Substitutions in an antibody Fv against a bacterial Hsp90 ATPase activator homologue

The target is a bacterial Activator of Hsp90 ATPase homologue 1/2-like C-terminal domain-containing protein: MTATSADAAMIADRAIYEVFIEAPIHTVWDTLVKTDEALPFFFGAVCDTVDGLKPGKPMRMITPNRKFASVVGEVLEFSPPHRYAHTLKFTQYEDAPCTVIYELAEIDGGTRFRLITENVPAGTKTEKSMVPGGKFITENLKALVETGKPRFSGRMVMMLGPVMALFTPAQCRLDHWPLVEPTLEMPTPEKETPHG

The starting Fv, with its heavy (HC) and light (LC) chains each numbered sequentially: VH: QVQLVQSGAEVKKPGSSVKVSCKASGYIFIMGSINWVRQAPGQGLEWMGRISPLFDYADYNGKFKGRVTITADKSTSTAYMELSSLRSEDTAVYYCARGRLWDWYIDYWGQGTLVTVSS VL: DIVMTQTPLSLPVTPGEPASISCRSSKSLRISKGKYALYWYLQKPGQSPQLLIYQASNRASGVPDRFSGSGSGTDFTLKISRVEAEDVGVYYCAQSIGLPDTFGGGTKVEIK

The predicted pose of the binder on its target:
């Protein structure tokens, strides 16, 4: 169906989620960009790549058991220790992808951490997820770095993850979302037929 | 055996506020949301807002923004809806209802709480 | 807000006869291929609403086979293959694709 041109014309306002983290910038950076281990501040997901986080290369956020992907994207910028940007598409929705940007700056006594969202399609389930998602990530990253433990919400997500995985839609299965070269369009989760 | 049990009916004067409680049982409280939906006499259903106890985060219908506050107490598995600056048109049955995390749809409803606002 | 339009507003039926209720939305309710953020509720007289159909076509637990849902995009239908006396009440469709969640105006099903 063409037309979601009315939907495609609507973009939510840009949003910024900011926290101050009482830690050196490289400590915050190294925690943010870890691959191959579960990230409490990212809903217990693992950041999965082919060959590291590099501009122009794919990334996905997957369950630790490697059965599902929740987010797929392309790395847009990767400038340690200050800036990381990627596209974000939730695999459970047919919403247009948006952009997520992490900005870090050294401030006296620690690190200013910003999570910035752009190009979020308005009136979508993606938009409904991004606000609580942005707050969750920033608050749990701060807690994890400063104390060694995420906030209560992050601890519960890590504990309940296996149960929550039982409710993950089949369209999120990892084999539907391979890590492919992103210089082409991101893969569609199911091949769309005309009218269909 | 999901159950949502709400506080009893209330009669209020215009300009006051009301706080309705909703105690949940039969499931893991933080794995769902609590929605509030009202129904004026002889009218349809109107969604007011939702809280996710896991994220400690609430969304509101903009029609009610500034007058409605939705909260949850995880230790008692109880959600609350407070509506302030009551008007006669706020006379309605107020339902709490459980929402699913992944698809955000309502599957179980409380018994409803009649709030009457009379001048 | 996404507008949900139900027809008919009133639907008198004879027991044993089929019934059909239409719901149209002002915006596509598509979540993904084959999945729609469209739900059907029944409010029996004097009761709270109860979920009948989720994601356009899936019956909720305990809902009899005589209820079925269909449709896609912006147009959806609830069918009762053989109406029973216990099916009387007001039927509502609802969407959850966008904020706020919204309901249709309701269809009152009653016995002739």
């Amino acid at each position: 169906m063409t037309a979601t041109s009315a939907d495609a014309a609507m973009i939510a306002d840009r949003a910024i989620y900011e926290v101050f983290i009482e830690a050196p910038i490289h400590t915050v950076w190294d925690t943010l960009v870890k691959t191959d281990e579960a990230l409490p501040f990212f809903f217990g997901a693992v950041c999965d790549t082919v060959d590291g986080l590099k501009p122009g290369k794919p990334m996905r956020m997957i369950t630790p058991n490697r059965k599902f992907a929740s987010v797929v994207g392309e790395v847009l910028e990767f400038s340690p220790p200050h800036r990381y940007a990627h596209t974000l598409k939730f695999t459970q929705y047919e919403d247009a992808p948006c952009t997520v940007i992490y900005e870090l700056a050294e401030i006296d006594g620690g690190t200013r951490f910003r999570l910035i969202t752009e190009n979020v399609p308005a009136g979508t389930k993606t938009e409904k997820s991004m606000v609580p998602g942005g707050k969750f990530i920033t608050e749990n990253l701060k807690a994890l770095v400063e104390t060694g433990k995420p906030r209560f919400s992050g601890r519960m997500v890590m504990m309940l993850g296996p149960v929550m995985a039982l409710f993950t839609p089949a369209q999120c299965r990892l084999d539907h979302w391979p890590l492919v070269e992103p210089t082409l369009e991101m893969p569609t989760p199911e091949k769309e037929t005309p009218h269909g | 055996q999901v159950q949502l049990v709400q506080s009893g009916a209330e009669v209020k004067k215009p300009g006051s506020s009301v706080k309705v409680s909703c105690k949940a049982s039969g499931y893991i409280f933080i794995m769902g949301s609590i929605n509030w939906v009202r129904q004026a006499p002889g009218q349809g259903l109107e969604w007011m807002g939702r809280i996710s106890p896991l994220f400690d985060y609430a969304d509101y219908n903009g029609k009610f923004k500034g007058r409605v506050t939705i909260t949850a107490d995880k230790s008692t598995s109880t959600a609350y809806m407070e509506l302030s600056s009551l008007r006669s048109e706020d006379t309605a049955v107020y339902y709490c209802a459980r929402g699913r995390l992944w698809d955000w749809y309502i599957d179980y409803w409380g018994q409803g709480t009649l709030v009457t606002v009379s001048s | 807000d996404i507008v949900m339009t139900q027809t008919p507003l009133s639907l008198p039926v004879t027991p044993g006869e089929p019934a059909s209720i239409s719901c149209r939305s002002s915006k596509s309710l598509r979540i993904s291929k084959g999945k729609y953020a469209l739900y059907w509720y029944l409010q029996k007289p004097g009761q709270s609403p109860q979920l009948l159909i989720y994601q356009a076509s899936n019956r909720a637990s305990g809902v009899p086979d005589r209820f079925s849902g269909s449709g896609s995009g912006t147009d959806f239908t609830l069918k009762i293959s053989r109406v029973e006396a216990e099916d009387v009440g007001v039927y509502y469709c609802a969407q959850s694709i966008g904020l706020p969640d919204t309901f249709g105006g309701g269809t009152k099903v009653e016995i002739k």

All structures and outcomes here are model predictions, not experimental measurements.

The first mutant combines HC Tyr57→Trp in CDR-H2, HC Trp102→Tyr in CDR-H3 and LC Gly98→Ala in CDR-L3. It is predicted to weaken binding relative to the starting design, which remains the baseline. Neither Fv docks convincingly, so contacts cannot explain the difference.

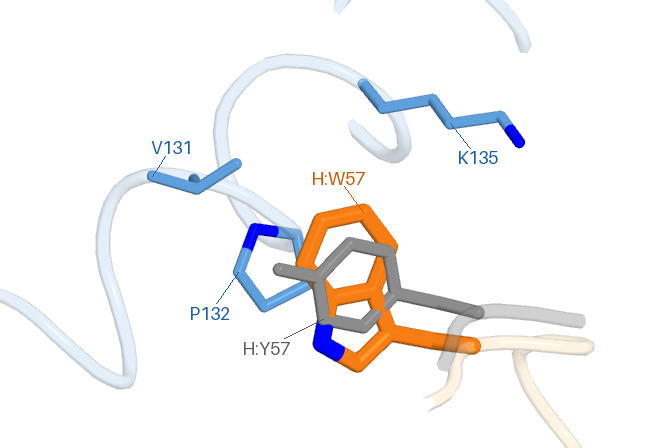
HC Tyr57→Trp near target Val131, Pro132 and Lys135, with the old side chain gray, the new one orange and target residues blue. The close-ups each come from a single predicted structure, whose polar contacts are dashed; the text counts only contacts that most of the models share.

With HC Ile30→Thr in CDR-H1, LC Lys27→Tyr in CDR-L1 and LC Asp101→Ser in CDR-L3, computed binding goes down. The placement is still uncertain, and no single substitution can be blamed.

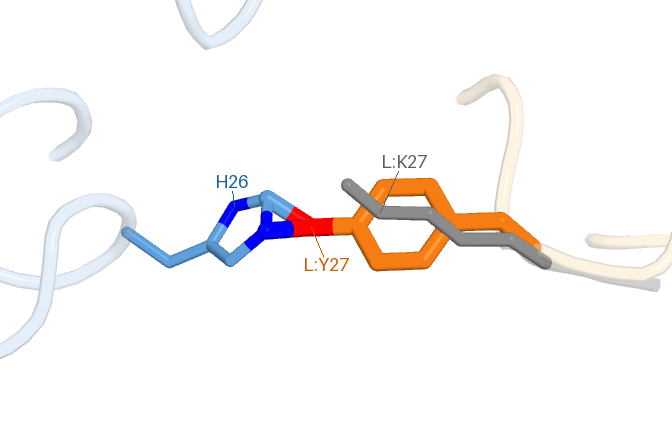
LC Lys27→Tyr near target His26, with the old binder laid onto the new pose.

LC Asp101→Lys on its own is predicted to be harmful. It reverses a charge in CDR-L3, but without a reliable pose I can't say what that charge meets. The baseline is unchanged.

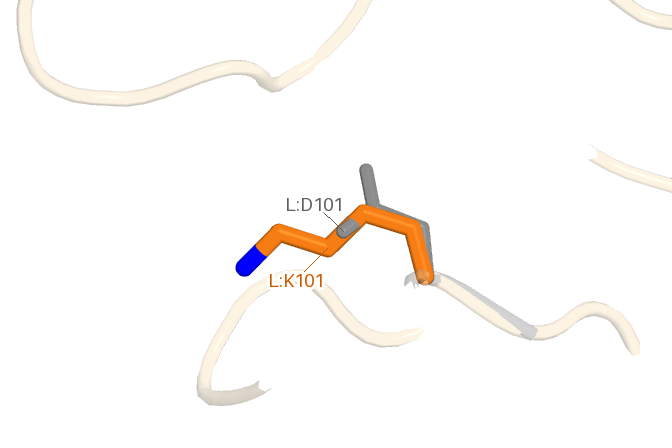
LC Asp101→Lys, with the old binder laid onto the new pose and no target residue close enough to draw.

LC Ser32→Asn, in CDR-L1, is predicted to improve binding and becomes the baseline. The Fv now settles into a definite position, with the asparagine hydrogen bonding to the backbone of target Gln92 and resting against Glu94. An amide reaches farther than serine's hydroxyl, which plausibly helps it engage this target loop.

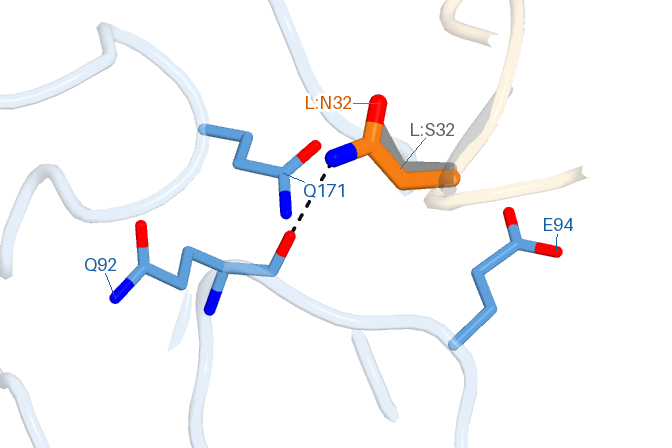
LC Ser32→Asn beside target Gln92, Glu94 and Gln171.

Next come HC Phe55→Met in CDR-H2, HC Trp102→Met in CDR-H3 and LC Lys33→His in CDR-L1. This mutant is more likely to bind, by the model, and all three are carried forward. HC Met55 keeps the phenylalanine's contacts with target Phe43 and Phe136 and adds Pro132, perhaps because a flexible chain fits this hydrophobic patch better than a ring. HC Met102 only grazes target Tyr93, whereas the tryptophan lay against Phe167, and HC Met31 loses target Met164. LC His33 retains the backbone hydrogen bond to target Glu94. With gains and losses mixed, the credit belongs to the set.

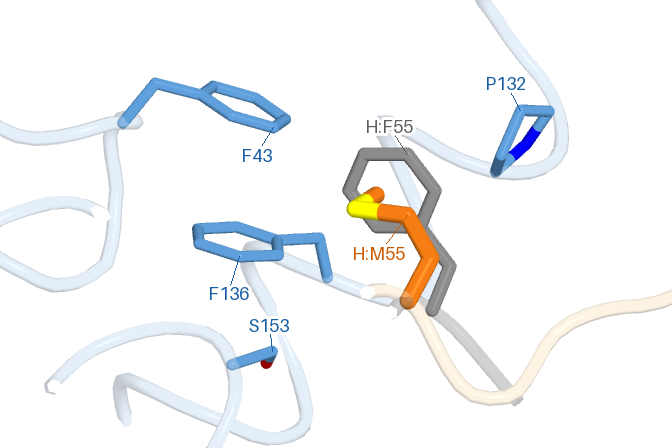
HC Phe55→Met among target Phe43, Pro132, Phe136 and Ser153.

LC Gly34→Leu, in CDR-L1, is predicted to impair binding severely. The glycine has no consistent target contact, yet with leucine the Fv no longer docks reliably. Contacts don't explain this, though the loop may need glycine's small size or backbone freedom.

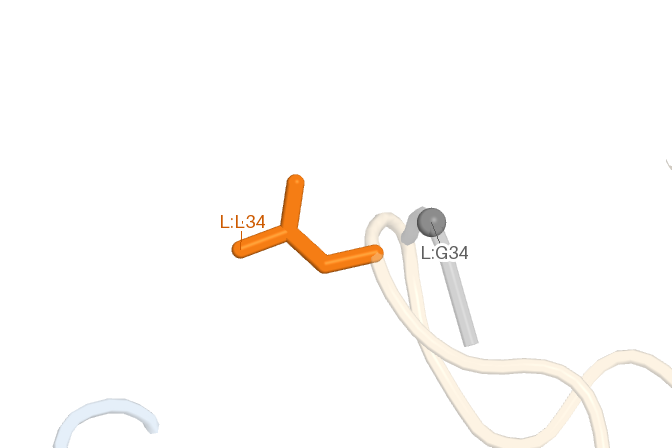
LC Gly34→Leu, with no target residue close enough to draw.

For HC Leu54→Ile in CDR-H2, computed binding falls sharply. The leucine sits against Met156 on a target helix, while the isoleucine mutant has no dependable pose. The two are isomers, so shape is the likely issue: isoleucine branches right beside the backbone and may crowd the loop. Leucine stays.

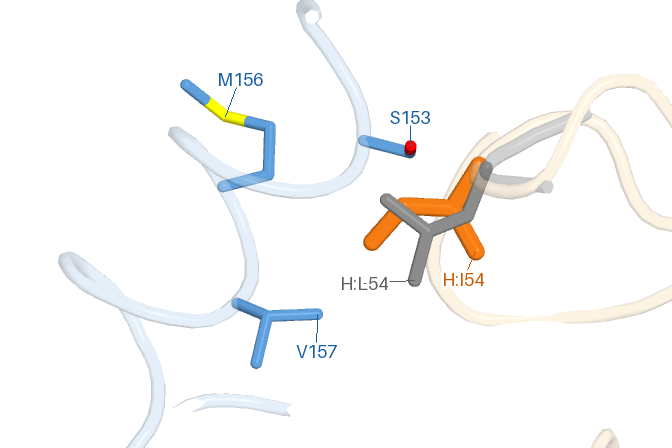
HC Leu54→Ile near target Ser153, Met156 and Val157, with the mutant laid onto the baseline pose.

LC Ser96→Asp, in CDR-L3, is predicted to strengthen binding and joins the baseline. Both residues use their backbone to hydrogen bond with target Lys125 and Lys128, but serine's side-chain hydrogen bond to Lys125 becomes a salt bridge. The likely gain is a negative charge placed against the lysines of this helix without disturbing the backbone bonds.

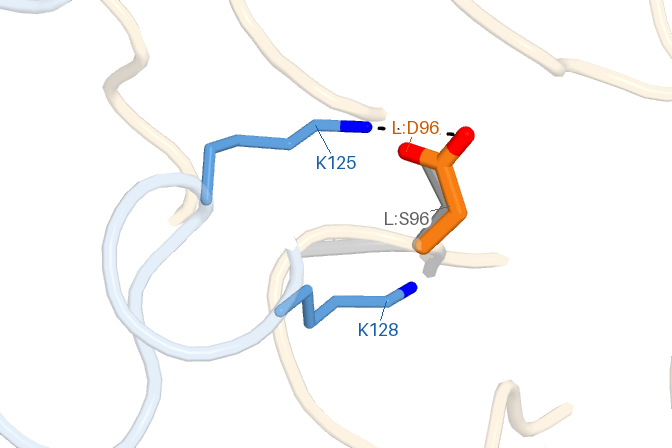
LC Ser96→Asp beside target Lys125 and Lys128.

Next door, LC Ile97→Pro is predicted to be very harmful. Isoleucine brushes target Gly123, Thr124, Lys125 and Lys128, while proline contacts only Thr124. LC Arg30 gains packing against target Glu94, but LC Asp96 loses its backbone hydrogen bond to Lys125. Proline's rigid ring probably distorts CDR-L3 at its neighbor's expense, and it is not kept.

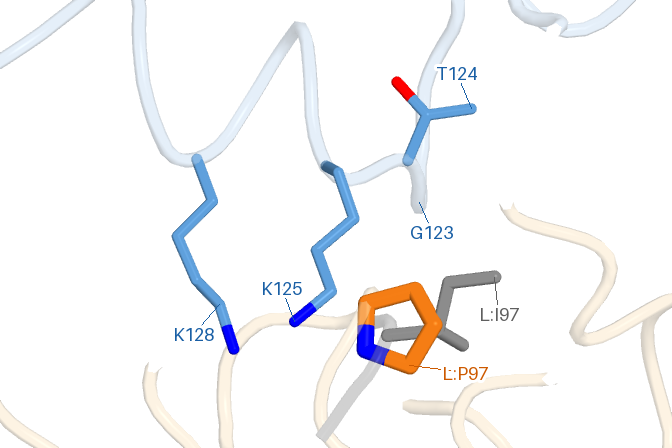
LC Ile97→Pro near target Gly123, Thr124, Lys125 and Lys128.

Combining HC Asp56→Tyr in CDR-H2 with LC Asn32→Glu and LC Asp101→Gln makes the Fv far less likely to bind, by the model. In the baseline, the backbone of HC Asp56 hydrogen bonds to target Lys135, LC Asn32 bonds to Gln92 and Gln171, and LC Asp101 forms a salt bridge with Lys128. The mutant has no trustworthy pose. Glutamate cannot donate a hydrogen bond as asparagine does and may repel target Glu94, while glutamine cannot form the salt bridge. Any of the three could be responsible.

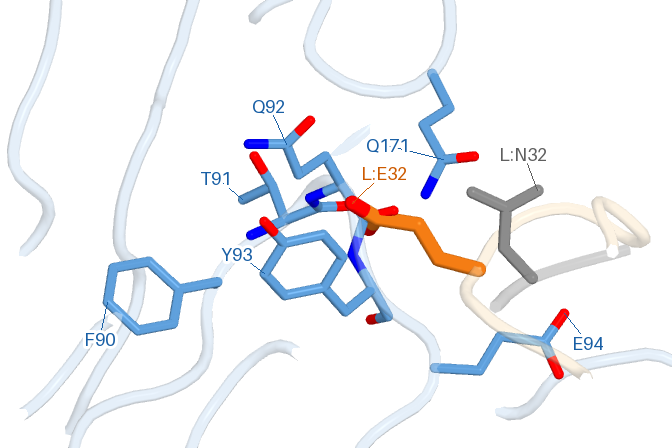
LC Asn32→Glu near target Gln92, Tyr93, Glu94 and Gln171, with the mutant laid onto the baseline pose.

LC Lys27→Arg is predicted to be harmless, with no clear benefit, so the baseline keeps lysine. Both lie against target Gly123 and hydrogen bond to its backbone. Arginine also reaches the backbone of Ala122, and HC Leu101 picks up target Met164. Either long, basic side chain seems to serve, and the extra contacts buy little.

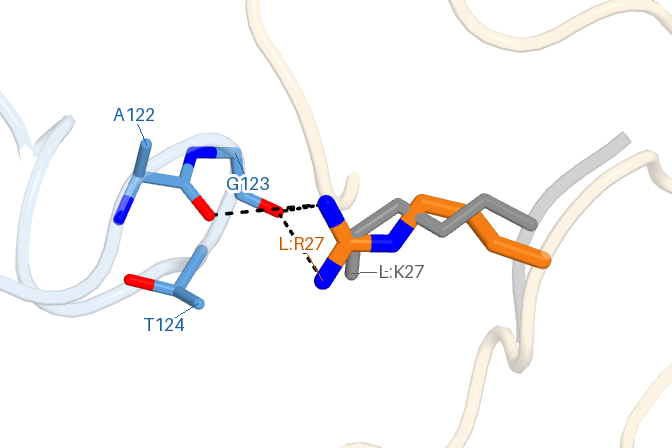
LC Lys27→Arg beside target Ala122, Gly123 and Thr124.

With LC Ile97→Tyr, computed binding goes down and the baseline stands. In place of isoleucine's light touch, tyrosine presses against target Gly123, Thr124 and Lys125, hydrogen bonds to Asp95 and makes a backbone-to-backbone bond with Lys125. LC Arg30 again gains packing against target Glu94. The contacts don't account for the loss, though both replacements here may disturb a loop shape that isoleucine supports.

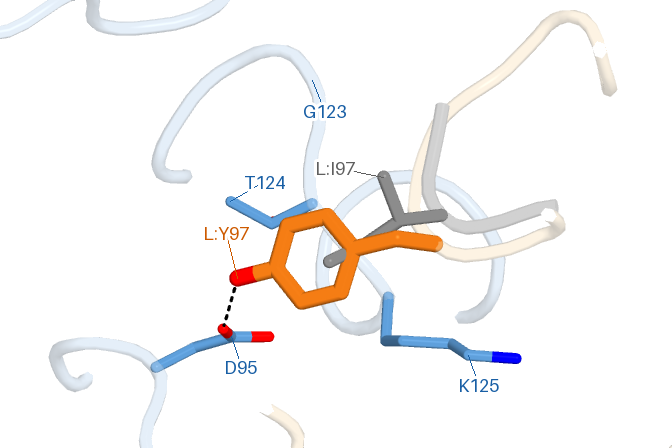
LC Ile97→Tyr among target Asp95, Gly123, Thr124 and Lys125.

HC Asp56→Phe, HC Tyr57→Val and LC Ile31→Asn, the last in CDR-L1, are together predicted to weaken binding greatly. The model can no longer place the Fv with confidence. In the baseline, besides the HC Asp56 bond to target Lys135, HC Tyr57 covers Val131 and Pro132, and LC Ile31 lies against Tyr93 and Lys125 while bonding backbone to backbone with Glu94. Shrinking the ring and making the isoleucine polar could each cost hydrophobic contact, but the effects can't be separated.

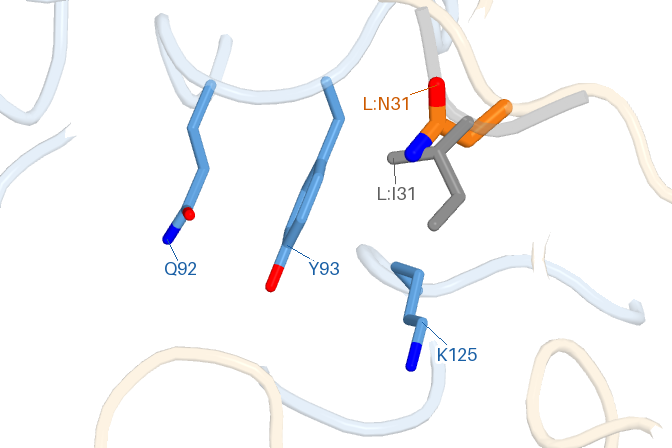
LC Ile31→Asn near target Gln92, Tyr93 and Lys125, with the mutant laid onto the baseline pose.

A mutant with HC Ile30→Phe, HC Asp103→Gln in CDR-H3 and LC Arg30→Asn in CDR-L1 is predicted to impair binding. HC Ile30 spans target Phe152, Met156 and Leu160, whereas phenylalanine reaches only Phe152. LC Asn30 trades a salt bridge with target Glu94 for a hydrogen bond, though it also relieves a like-charge approach to Lys191. HC position 103 skims target Lys125 either way. New contacts from HC Met31 to target Met164, HC Met55 to Lys135 and LC Asn32 to Tyr93 apparently don't compensate. The lost packing and salt bridge are both plausible causes.

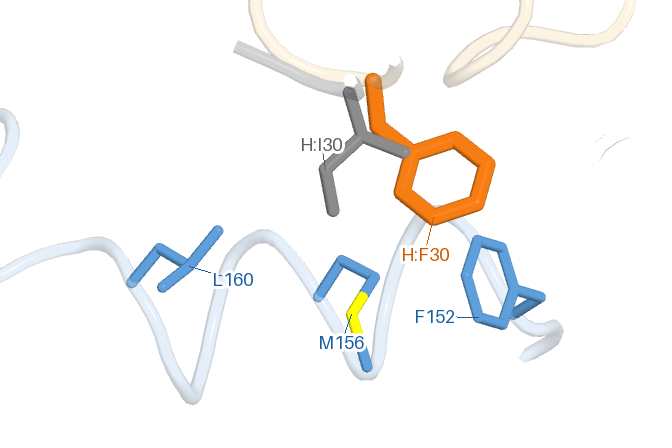
HC Ile30→Phe near target Phe152, Met156 and Leu160.

The best design overall carries HC Phe55→Met, HC Trp102→Met, LC Ser32→Asn, LC Lys33→His and LC Ser96→Asp. It is far more likely to bind than the start, by the model, although its interface is only moderately certain: VH: QVQLVQSGAEVKKPGSSVKVSCKASGYIFIMGSINWVRQAPGQGLEWMGRISPLMDYADYNGKFKGRVTITADKSTSTAYMELSSLRSEDTAVYYCARGRLMDWYIDYWGQGTLVTVSS VL: DIVMTQTPLSLPVTPGEPASISCRSSKSLRINHGKYALYWYLQKPGQSPQLLIYQASNRASGVPDRFSGSGSGTDFTLKISRVEAEDVGVYYCAQDIGLPDTFGGGTKVEIK

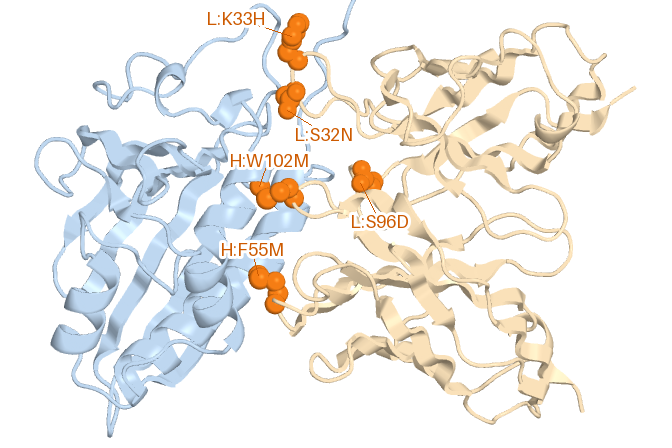
The final complex, with the target pale blue, the binder pale orange and side chains that differ from the start as orange spheres.

Against this target, the predictions favor a hydrophobic HC surface and a largely polar LC one. HC Ile30, Met31 and Leu54 cover the target helix bearing Phe152, Met156 and Leu160. HC Met55 meets target Phe43, Pro132 and Phe136, the HC Tyr57 ring covers Val131 and Pro132, and HC Met102 reaches Phe167 in the final model. On the LC, the favored pattern is aspartate at 96 and 101 for target Lys125 and Lys128, and lysine or arginine at 27 for the Gly123 backbone. The target's Gln92–Glu94 loop is held by basic LC Arg30, hydrophobic Ile31, the Asn32 amide and the His33 backbone.

The predictions argue against isoleucine at HC 54, leucine in place of LC Gly34, proline or tyrosine at LC 97, and lysine at LC 101. Aromatics at HC 56 and glutamate at LC 32 are also suspect, though they appear only alongside other substitutions.